Tuning a minibinder against a Streptomyces SMI1/KNR4 family protein

The target, an SMI1/KNR4 family protein from Streptomyces or possibly one domain of it: MWDDDSEGEYTPLTPSLEQFLTSFVLQETVFGCRNLATTSEPAALPDQSIPLWLDGWYVFEEPSHSFWSVDSALVADISGTRWIGWNGPDAPSAELGKLQMIRG

The starting design, a minibinder of 65 residues: SRKRIKRLARKLVKLAKKVTKYPGKEFDHDEFVKDFERAIKRLEKRKGVSKEEIRIFREILNELR

Computed backbone of the complex, before any changes:
């Protein structure tokens, strides 16, 4: 996720710092989409899904978060609940679960 | 240290621009900065986050403004 073209003088962020920044960007992007849907009955992810960050999170007893890109949507799985964000006019065509619209 | 903070700020924006493309979202810099400040404030209230980490986040925030 983070760019590895850092120069040798750059010290990598600690795991908690990198995890926070990565989680921040992913979460804010999903929940900040024009359209947002959720489901407590997530379907298996389709073969075209692109994993972005799996089982990540800052380790202060927060639930694990996993993120994928699917059919021009961002998908977040948080403790059995799936959130789907997209900004285009059409919902993703892939079957992601029985979706309940929150916004859009 | 200032050089590293500037590099971190650039990398954070690069990551945000990359991630916003997946759901077809346009990157909005001012919105991103406001969201980042809110997240730092929320993080300050959580256990286990060092003051040094918070200082680094706030320095990054200053570079983004």
């Amino acid at each position: 996720m983070w760019d590895d073209d850092s120069e040798g003088e750059y010290t990598p962020l600690t795991p908690s710092l990198e995890q926070f920044l990565t989680s921040f960007v992913l979460q804010e992007t999903v929940f900040g989409c024009r359209n947002l849907a959720t489901t407590s009955e997530p379907a298996a992810l389709p073969d075209q899904s692109i994993p972005l960050w799996l089982d990540g999170w800052y380790v202060f007893e927060e639930p694990s978060h996993s993120f994928w890109s699917v059919d021009s949507a961002l998908v977040a799985d948080i403790s059995g609940t799936r959130w789907i964000g997209w900004n285009g006019p059409d919902a993703p065509s892939a079957e992601l679960g029985k979706l309940q619209m929150i916004r859009g | 240290s200032r050089k590293r903070i500037k590099r971190l700020a650039r990398k954070l924006v690069k990551l945000a621009k990359k991630v916003t493309k997946y759901p077809g979202k346009e990157f909005d810099h001012d919105e991103f900065v406001k969201d980042f400040e809110r997240a730092i404030k929320r993080l300050e209230k959580r256990k286990g986050v060092s003051k040094e980490e918070i200082r680094i986040f706030r320095e990054i925030l200053n570079e983004l403004r």

The site centres on a helical stretch of the target that presents Leu17, Phe20, Leu21, Phe24, Val25, Leu26 and Thr29, a mostly nonpolar surface. The binder lays three helices against it. Its first helix runs along target Leu21, Val25 and Thr29, its second covers Phe24, and its third reaches Leu17 and Phe20. Where the first helix turns into a loop, binder Tyr22 and Pro23 meet target Cys33, Leu52, Ser69, Leu74 and Asn87. The opposite end of that helix lies by the target's acidic N-terminal segment.

All structures and effects described here come from computation, and none is an experimental measurement. Each step mutates the binder and is compared with the current lead, the best design so far, which at first is the starting design.

The first step pairs D28S with A39K, and the result is a large predicted loss. Binder position 28 lies in a loop and makes no steady target contact as either Asp or Ser. Ala39, in the second helix, rests against target Phe24. Lys39 still does, but the pose shifts, and binder Lys11 and Leu15 leave target Trp2. A long, charged side chain may suit this aromatic surface less well than a methyl group, though the two mutations cannot be separated.

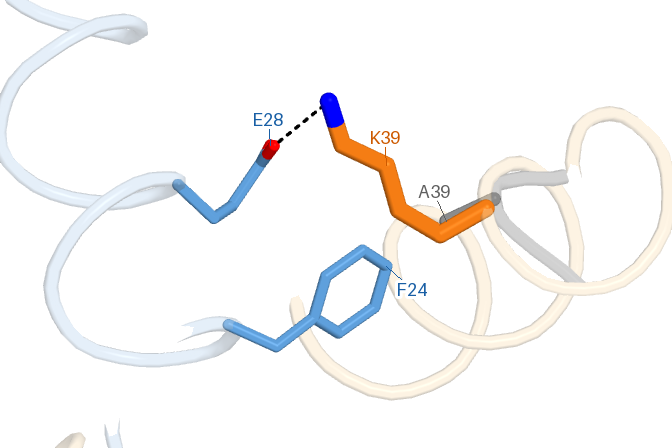
A39K near target Phe24 and Glu28, with the old side chain in gray, the new one in orange and target residues in blue. Throughout, dashed lines are the polar contacts of just the one model drawn; the text follows the consensus of the predictions, so the two can differ.

E53Q also brings a large predicted loss. Binder Glu53, in the third helix, forms a hydrogen bond with target Ser16, whereas the Gln variant cannot be placed on the target with confidence. Gln has nearly the same shape but no charge, so the carboxylate may matter as the stronger hydrogen bond acceptor.

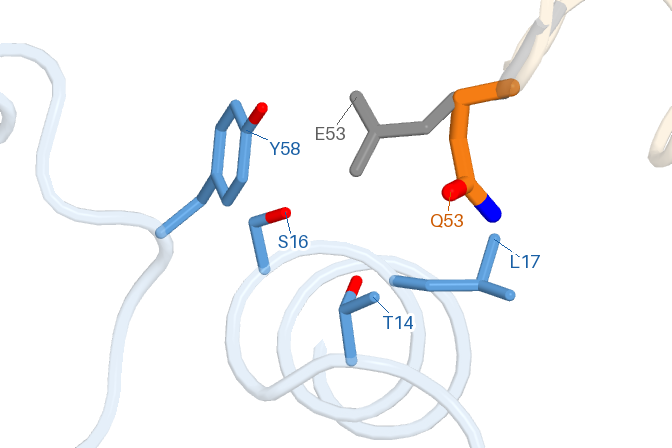
E53Q overlaid on the earlier pose, near target Thr14, Ser16, Leu17 and Tyr58.

Combining P23T and F36Y leads to a large predicted loss. Binder Pro23 nestles among target Thr29, Cys33, Ala73 and Leu74, and its backbone hydrogen bonds to that of Asn87. Thr23 adds hydrogen bonding to Asn87 but gives up Thr29 and Ala73. In the second helix, binder Phe36 touches target Leu21 and Phe24, while Tyr36 keeps only Phe24. The extra polar bonding apparently does not make up for the thinner packing.

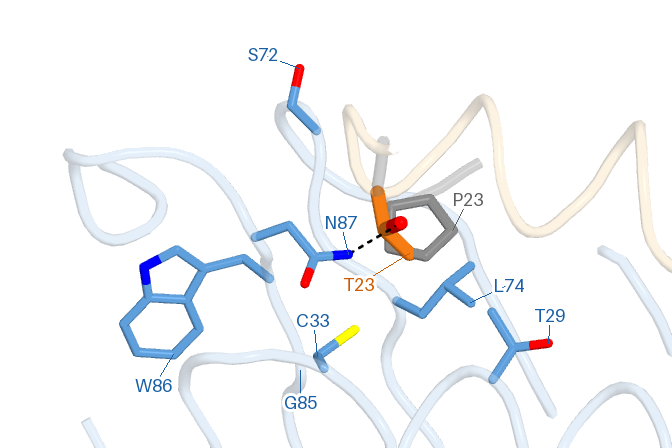
P23T among target Thr29, Cys33, Leu74 and Asn87.

With P23F, the predicted loss is large. No reliable pose emerges, so there are no new contacts to read. Proline is compact and restricts the backbone, and phenylalanine is probably too bulky for the space by target Thr29 and Cys33, as well as leaving the loop freer to move.

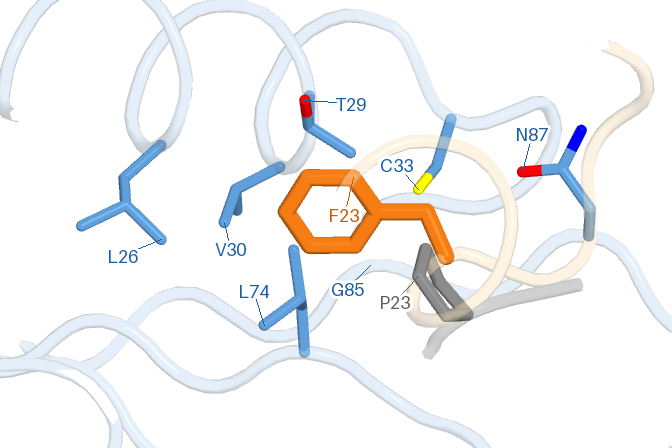
P23F overlaid on the earlier pose, near target Thr29, Cys33, Leu74 and Asn87.

F36Y on its own gives a large predicted loss. The model no longer settles on a binding arrangement. The only addition is a hydroxyl on the ring that lay against target Leu21 and Phe24, which suggests that, in this sequence at least, the extra polar group is hard to accommodate.

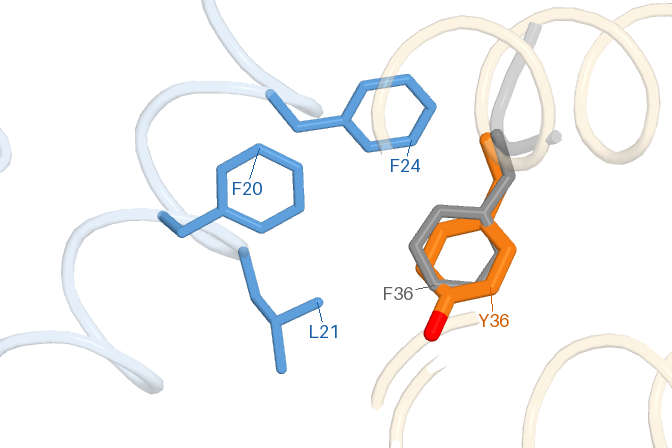
F36Y overlaid on the earlier pose, beside target Phe20, Leu21 and Phe24.

Next comes V19A, a large predicted loss. Binder Val19, in the first helix, fits against target Val25, Leu26 and Thr29, but Ala19 reaches only Thr29. Binder Lys11 also slips off target Trp2. Removing the branches of valine likely leaves a gap over the nonpolar centre of the site.

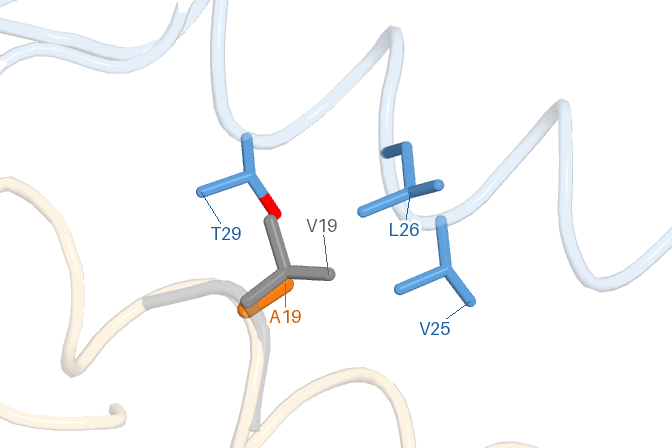
V19A beside target Val25, Leu26 and Thr29.

P23T together with D28S produces a large predicted loss. Binder Thr23 again hydrogen bonds to target Asn87 and loses Thr29 and Ala73, while Ser28 has no steady partner. The pose moves, taking binder Leu8 from target Leu13 to Leu17. The repeated loss of packing points toward Thr23, although D28S could affect the shape of the loop.

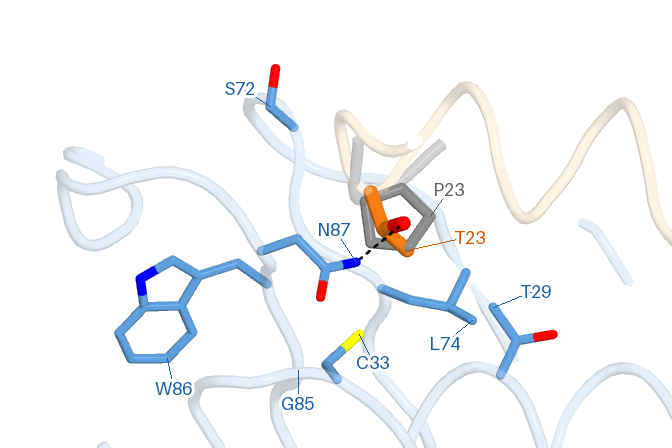
P23T in this variant, with target Thr29, Cys33, Leu74 and Asn87.

I56E yields a clear predicted gain. Binder position 56, in the third helix, only grazes target Leu17 as either Ile or Glu. Elsewhere, binder Lys11 picks up target Tyr10, and binder Arg46 picks up Phe60. The local contacts do not explain the gain. One possibility is that a charged residue suits this marginal position better than a nonpolar one, particularly in a binder so rich in Lys and Arg. This variant becomes the current lead, and I56E is carried forward.

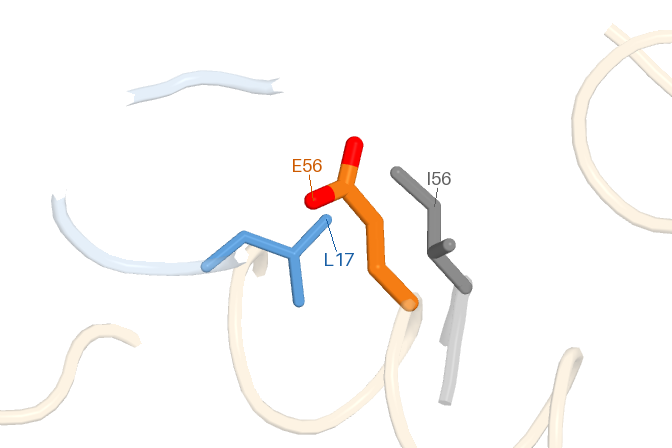
I56E next to target Leu17.

Applied to the current lead, K18Y causes a large predicted loss. Neither side chain holds a steady target contact from this spot in the first helix. Binder Tyr22 gains target Leu74, but binder Leu15 and Val19 lose target Met1, and binder Lys11 loses Tyr10. The effect seems indirect, perhaps reflecting the removal of a positive charge near the target's acidic N-terminus.

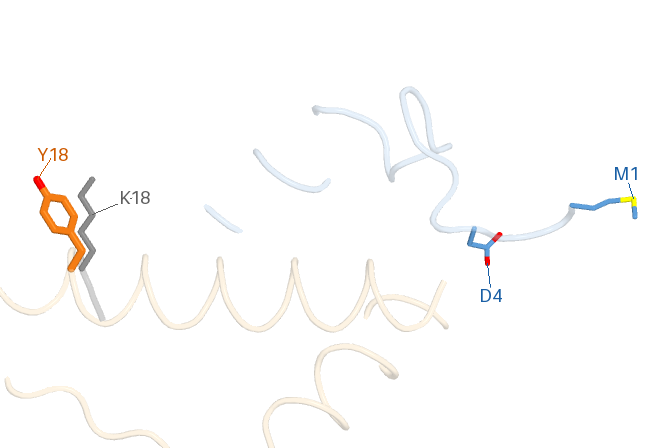
K18Y near target Met1 and Asp4.

The step joining V19W and L43V ends in a large predicted loss. In the current lead, binder Val19 contacts target Met1, Val25, Leu26 and Thr29, and binder Leu43, in the second helix, covers target Phe20. The variant has no trustworthy pose. Trp may overfill the first spot, Val may fall short at the second, or both.

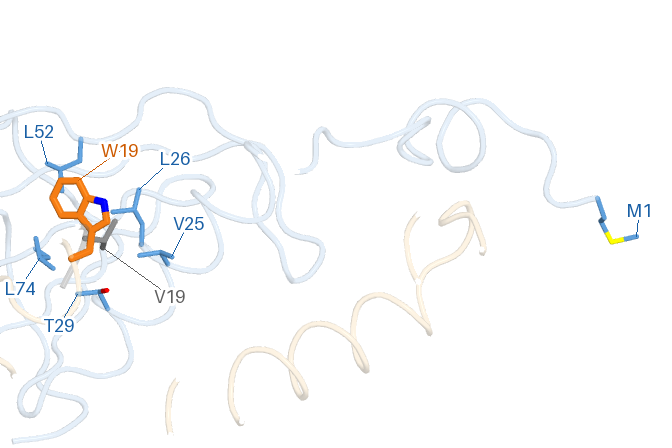
V19W amid target Met1, Val25, Leu26 and Thr29.

For Y22L with P23T, a large loss is predicted. Binder Tyr22 spans target Leu52 and Ser69, whereas Leu22 keeps only Leu52. Binder Thr23 still hydrogen bonds to target Asn87, but the backbone-to-backbone bond is gone, as is the packing on Thr29 and Ala73. The binder also shifts. Both positions give up contacts, so either mutation could be responsible.

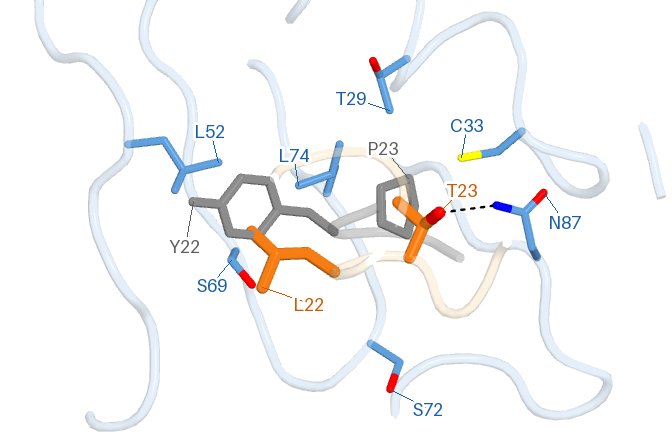
Y22L and P23T with target Thr29, Cys33, Leu52, Ser69, Leu74 and Asn87.

R4K and L12I together register a large predicted loss. Binder Arg4 brushes target Thr11, Leu13 and Leu17, and Lys4 brushes only Leu17. Binder position 12 stays on target Leu21, yet the pose changes, with binder Leu8 leaving target Leu13 and binder Lys11 leaving Trp2 and Tyr10. Ile branches closer to the backbone than Leu and might reseat the first helix, but R4K may contribute too.

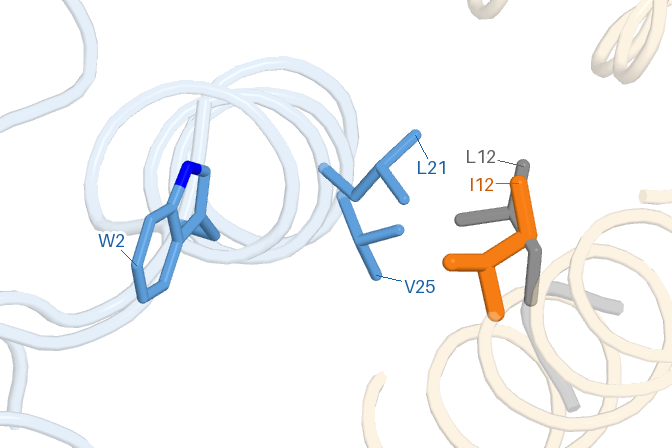
L12I near target Trp2, Leu21 and Val25.

K3R plus K11V amounts to a clear predicted loss, though a milder one. Binder Lys3 has no steady contact in the current lead, and Arg3 merely skims target Glu9. Binder Lys11 lies against target Trp2, Asp5 and Tyr10 and forms a salt bridge with Asp5, all of which Val11 forfeits. Lysine offers a long nonpolar stem for the rings and a charged tip for the acid, making K11V the likelier cause, although it is not tested alone.

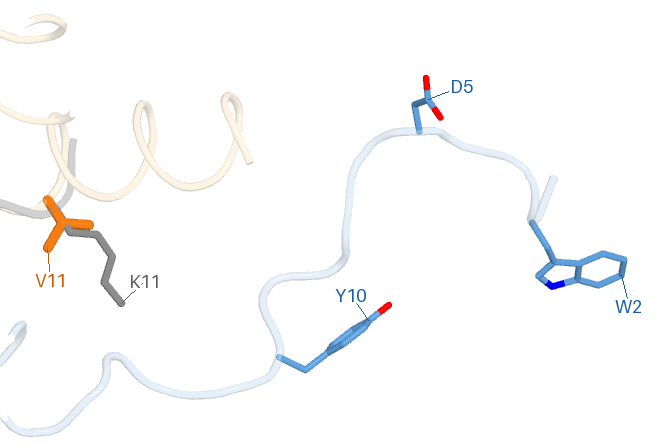
K11V with target Trp2, Asp5 and Tyr10.

P23D results in a large predicted loss. The placement of the binder becomes uncertain. Asp is small, so bulk is unlikely to be the difficulty here. More plausibly, a carboxylate is costly to bury against target Cys33 and Leu74, and the loop again lacks the stiffness of proline.

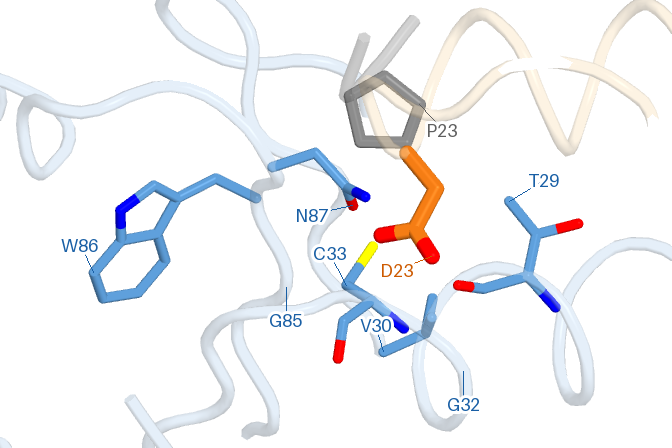
P23D overlaid on the earlier pose, near target Thr29, Cys33 and Asn87.

A large predicted loss follows K3E. Binder position 3 has no steady contact before or after, but further along the helix, Lys11 loses target Tyr10, and Leu15 and Val19 lose target Met1. In the starting design, binder Lys3 formed a salt bridge with target Glu9, so reversing its charge may repel this acidic segment even without direct contact.

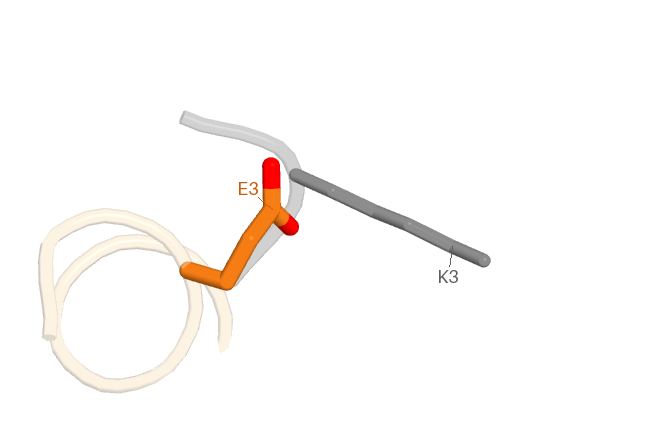
K3E, with no target residue close enough to be drawn.

R4T, too, is a large predicted loss. The light touch of binder Arg4 on target Thr11, Leu13 and Leu17 disappears. Binder Leu12 gains target Val25 and binder Ile60 gains Leu17, while contacts with target Met1, Tyr10 and Ala73 drop away. These scattered changes do not readily explain the size of the loss. Thr does shorten the side chain, remove a positive charge and favor helices less.

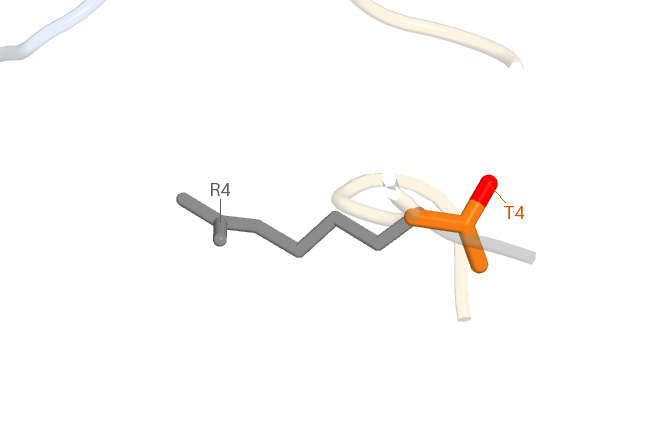
R4T, with no target residue near enough to appear.

Taken alone, Y22L incurs a large predicted loss. Binder Leu22 keeps target Leu52 and trades Ser69 for Leu74. The pose shifts, and binder Leu15 comes off target Met1 and Trp2. With Pro23 intact, this step shows that replacing Tyr22 is damaging by itself, perhaps because the longer aromatic side chain helps set the position of the helix.

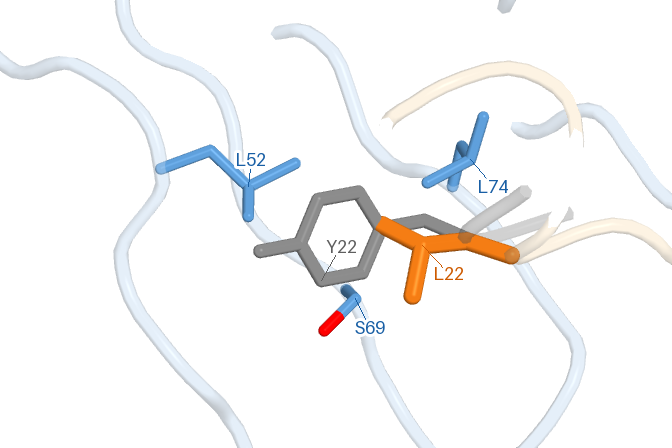
Y22L among target Leu52, Ser69 and Leu74.

F36Y paired with F57I delivers a clear predicted gain. Binder Tyr36 retains target Leu21 and Phe24, and Ile57, in the third helix, retains target Leu17 and Phe20. Binder Val19 loses target Met1 and binder Thr20 loses Thr29, so the contacts offer no direct explanation. F36Y alone was a large predicted loss in the starting design, and the smaller Ile57 may make room for its hydroxyl. However, I56E is now present as well, and F57I is never tested alone, so neither new mutation can take the credit. Both are carried into the current lead.

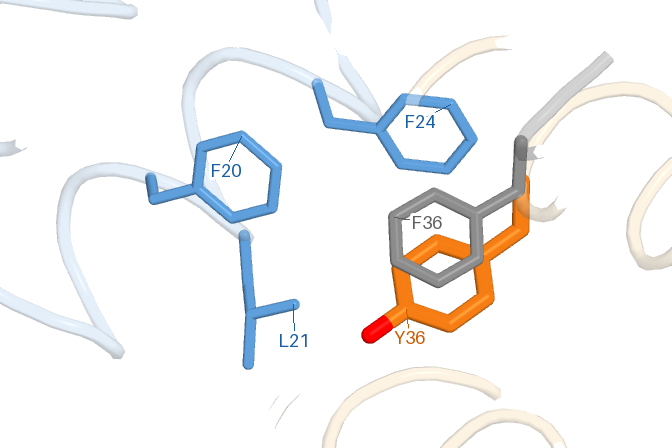
F36Y beside target Phe20, Leu21 and Phe24.

P23Y comes out as a large predicted loss. Binder Pro23 in the current lead fits against target Thr29, Cys33 and Leu74 and keeps its backbone bond to Asn87, while the Tyr variant finds no dependable pose. As with Phe, a large ring probably cannot occupy this turn.

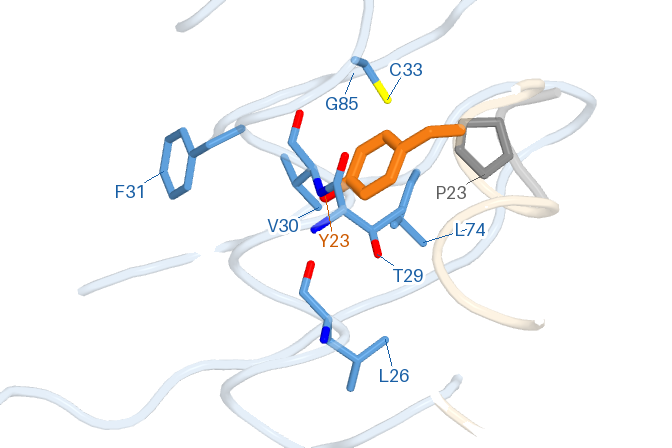
P23Y overlaid on the earlier pose, near target Leu26, Thr29, Cys33 and Leu74.

The best design overall carries F36Y, I56E and F57I. It represents a large predicted gain over the start, and its modelled interface is confident.

Its sequence: SRKRIKRLARKLVKLAKKVTKYPGKEFDHDEFVKDYERAIKRLEKRKGVSKEEIREIREILNELR

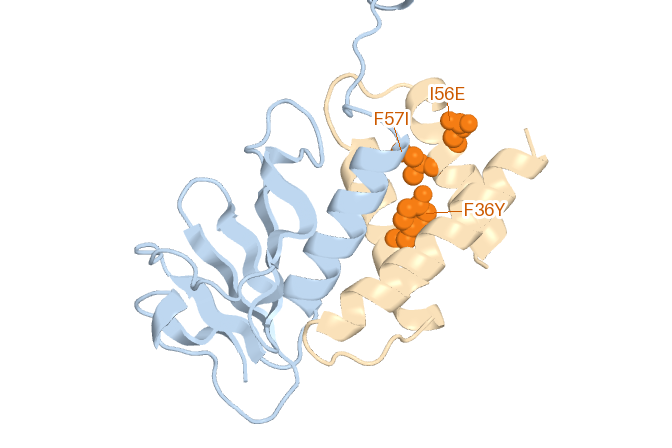
The whole final complex, with the target in pale blue, the binder in pale orange and the side chains that differ from the start as orange spheres.

The predictions favor a binder that covers this target's nonpolar helical surface with closely sized side chains. Binder Leu12, Leu15, Ala16 and Val19 line target Leu21, Val25, Leu26 and Thr29, and shrinking Val19 to Ala is disfavored. Binder Phe32, Tyr36 and Ala39 surround target Phe24, while Leu43 and Ile57 cover Phe20, though several of these positions are never varied alone. Tyr36 is favored only in the company of Ile57 and Glu56. At the end of the first helix, the models prefer Tyr22 reaching target Leu52 and Ser69, followed by Pro23, which combines compact packing with a backbone hydrogen bond to target Asn87. Every variant with an aromatic, acidic or hydroxyl-bearing replacement for that proline is a predicted loss.

Around the edge, the predictions favor Glu at binder positions 53 and 56, and keeping the basic residues at 3, 4, 11 and 18, on the helix that passes the target's acidic N-terminus. Binder Arg46 also retains its salt bridge with target Glu62. The changes to avoid are those that leave gaps in the nonpolar centre, crowd the proline turn or strip positive charge from the first helix, even at positions with little direct contact.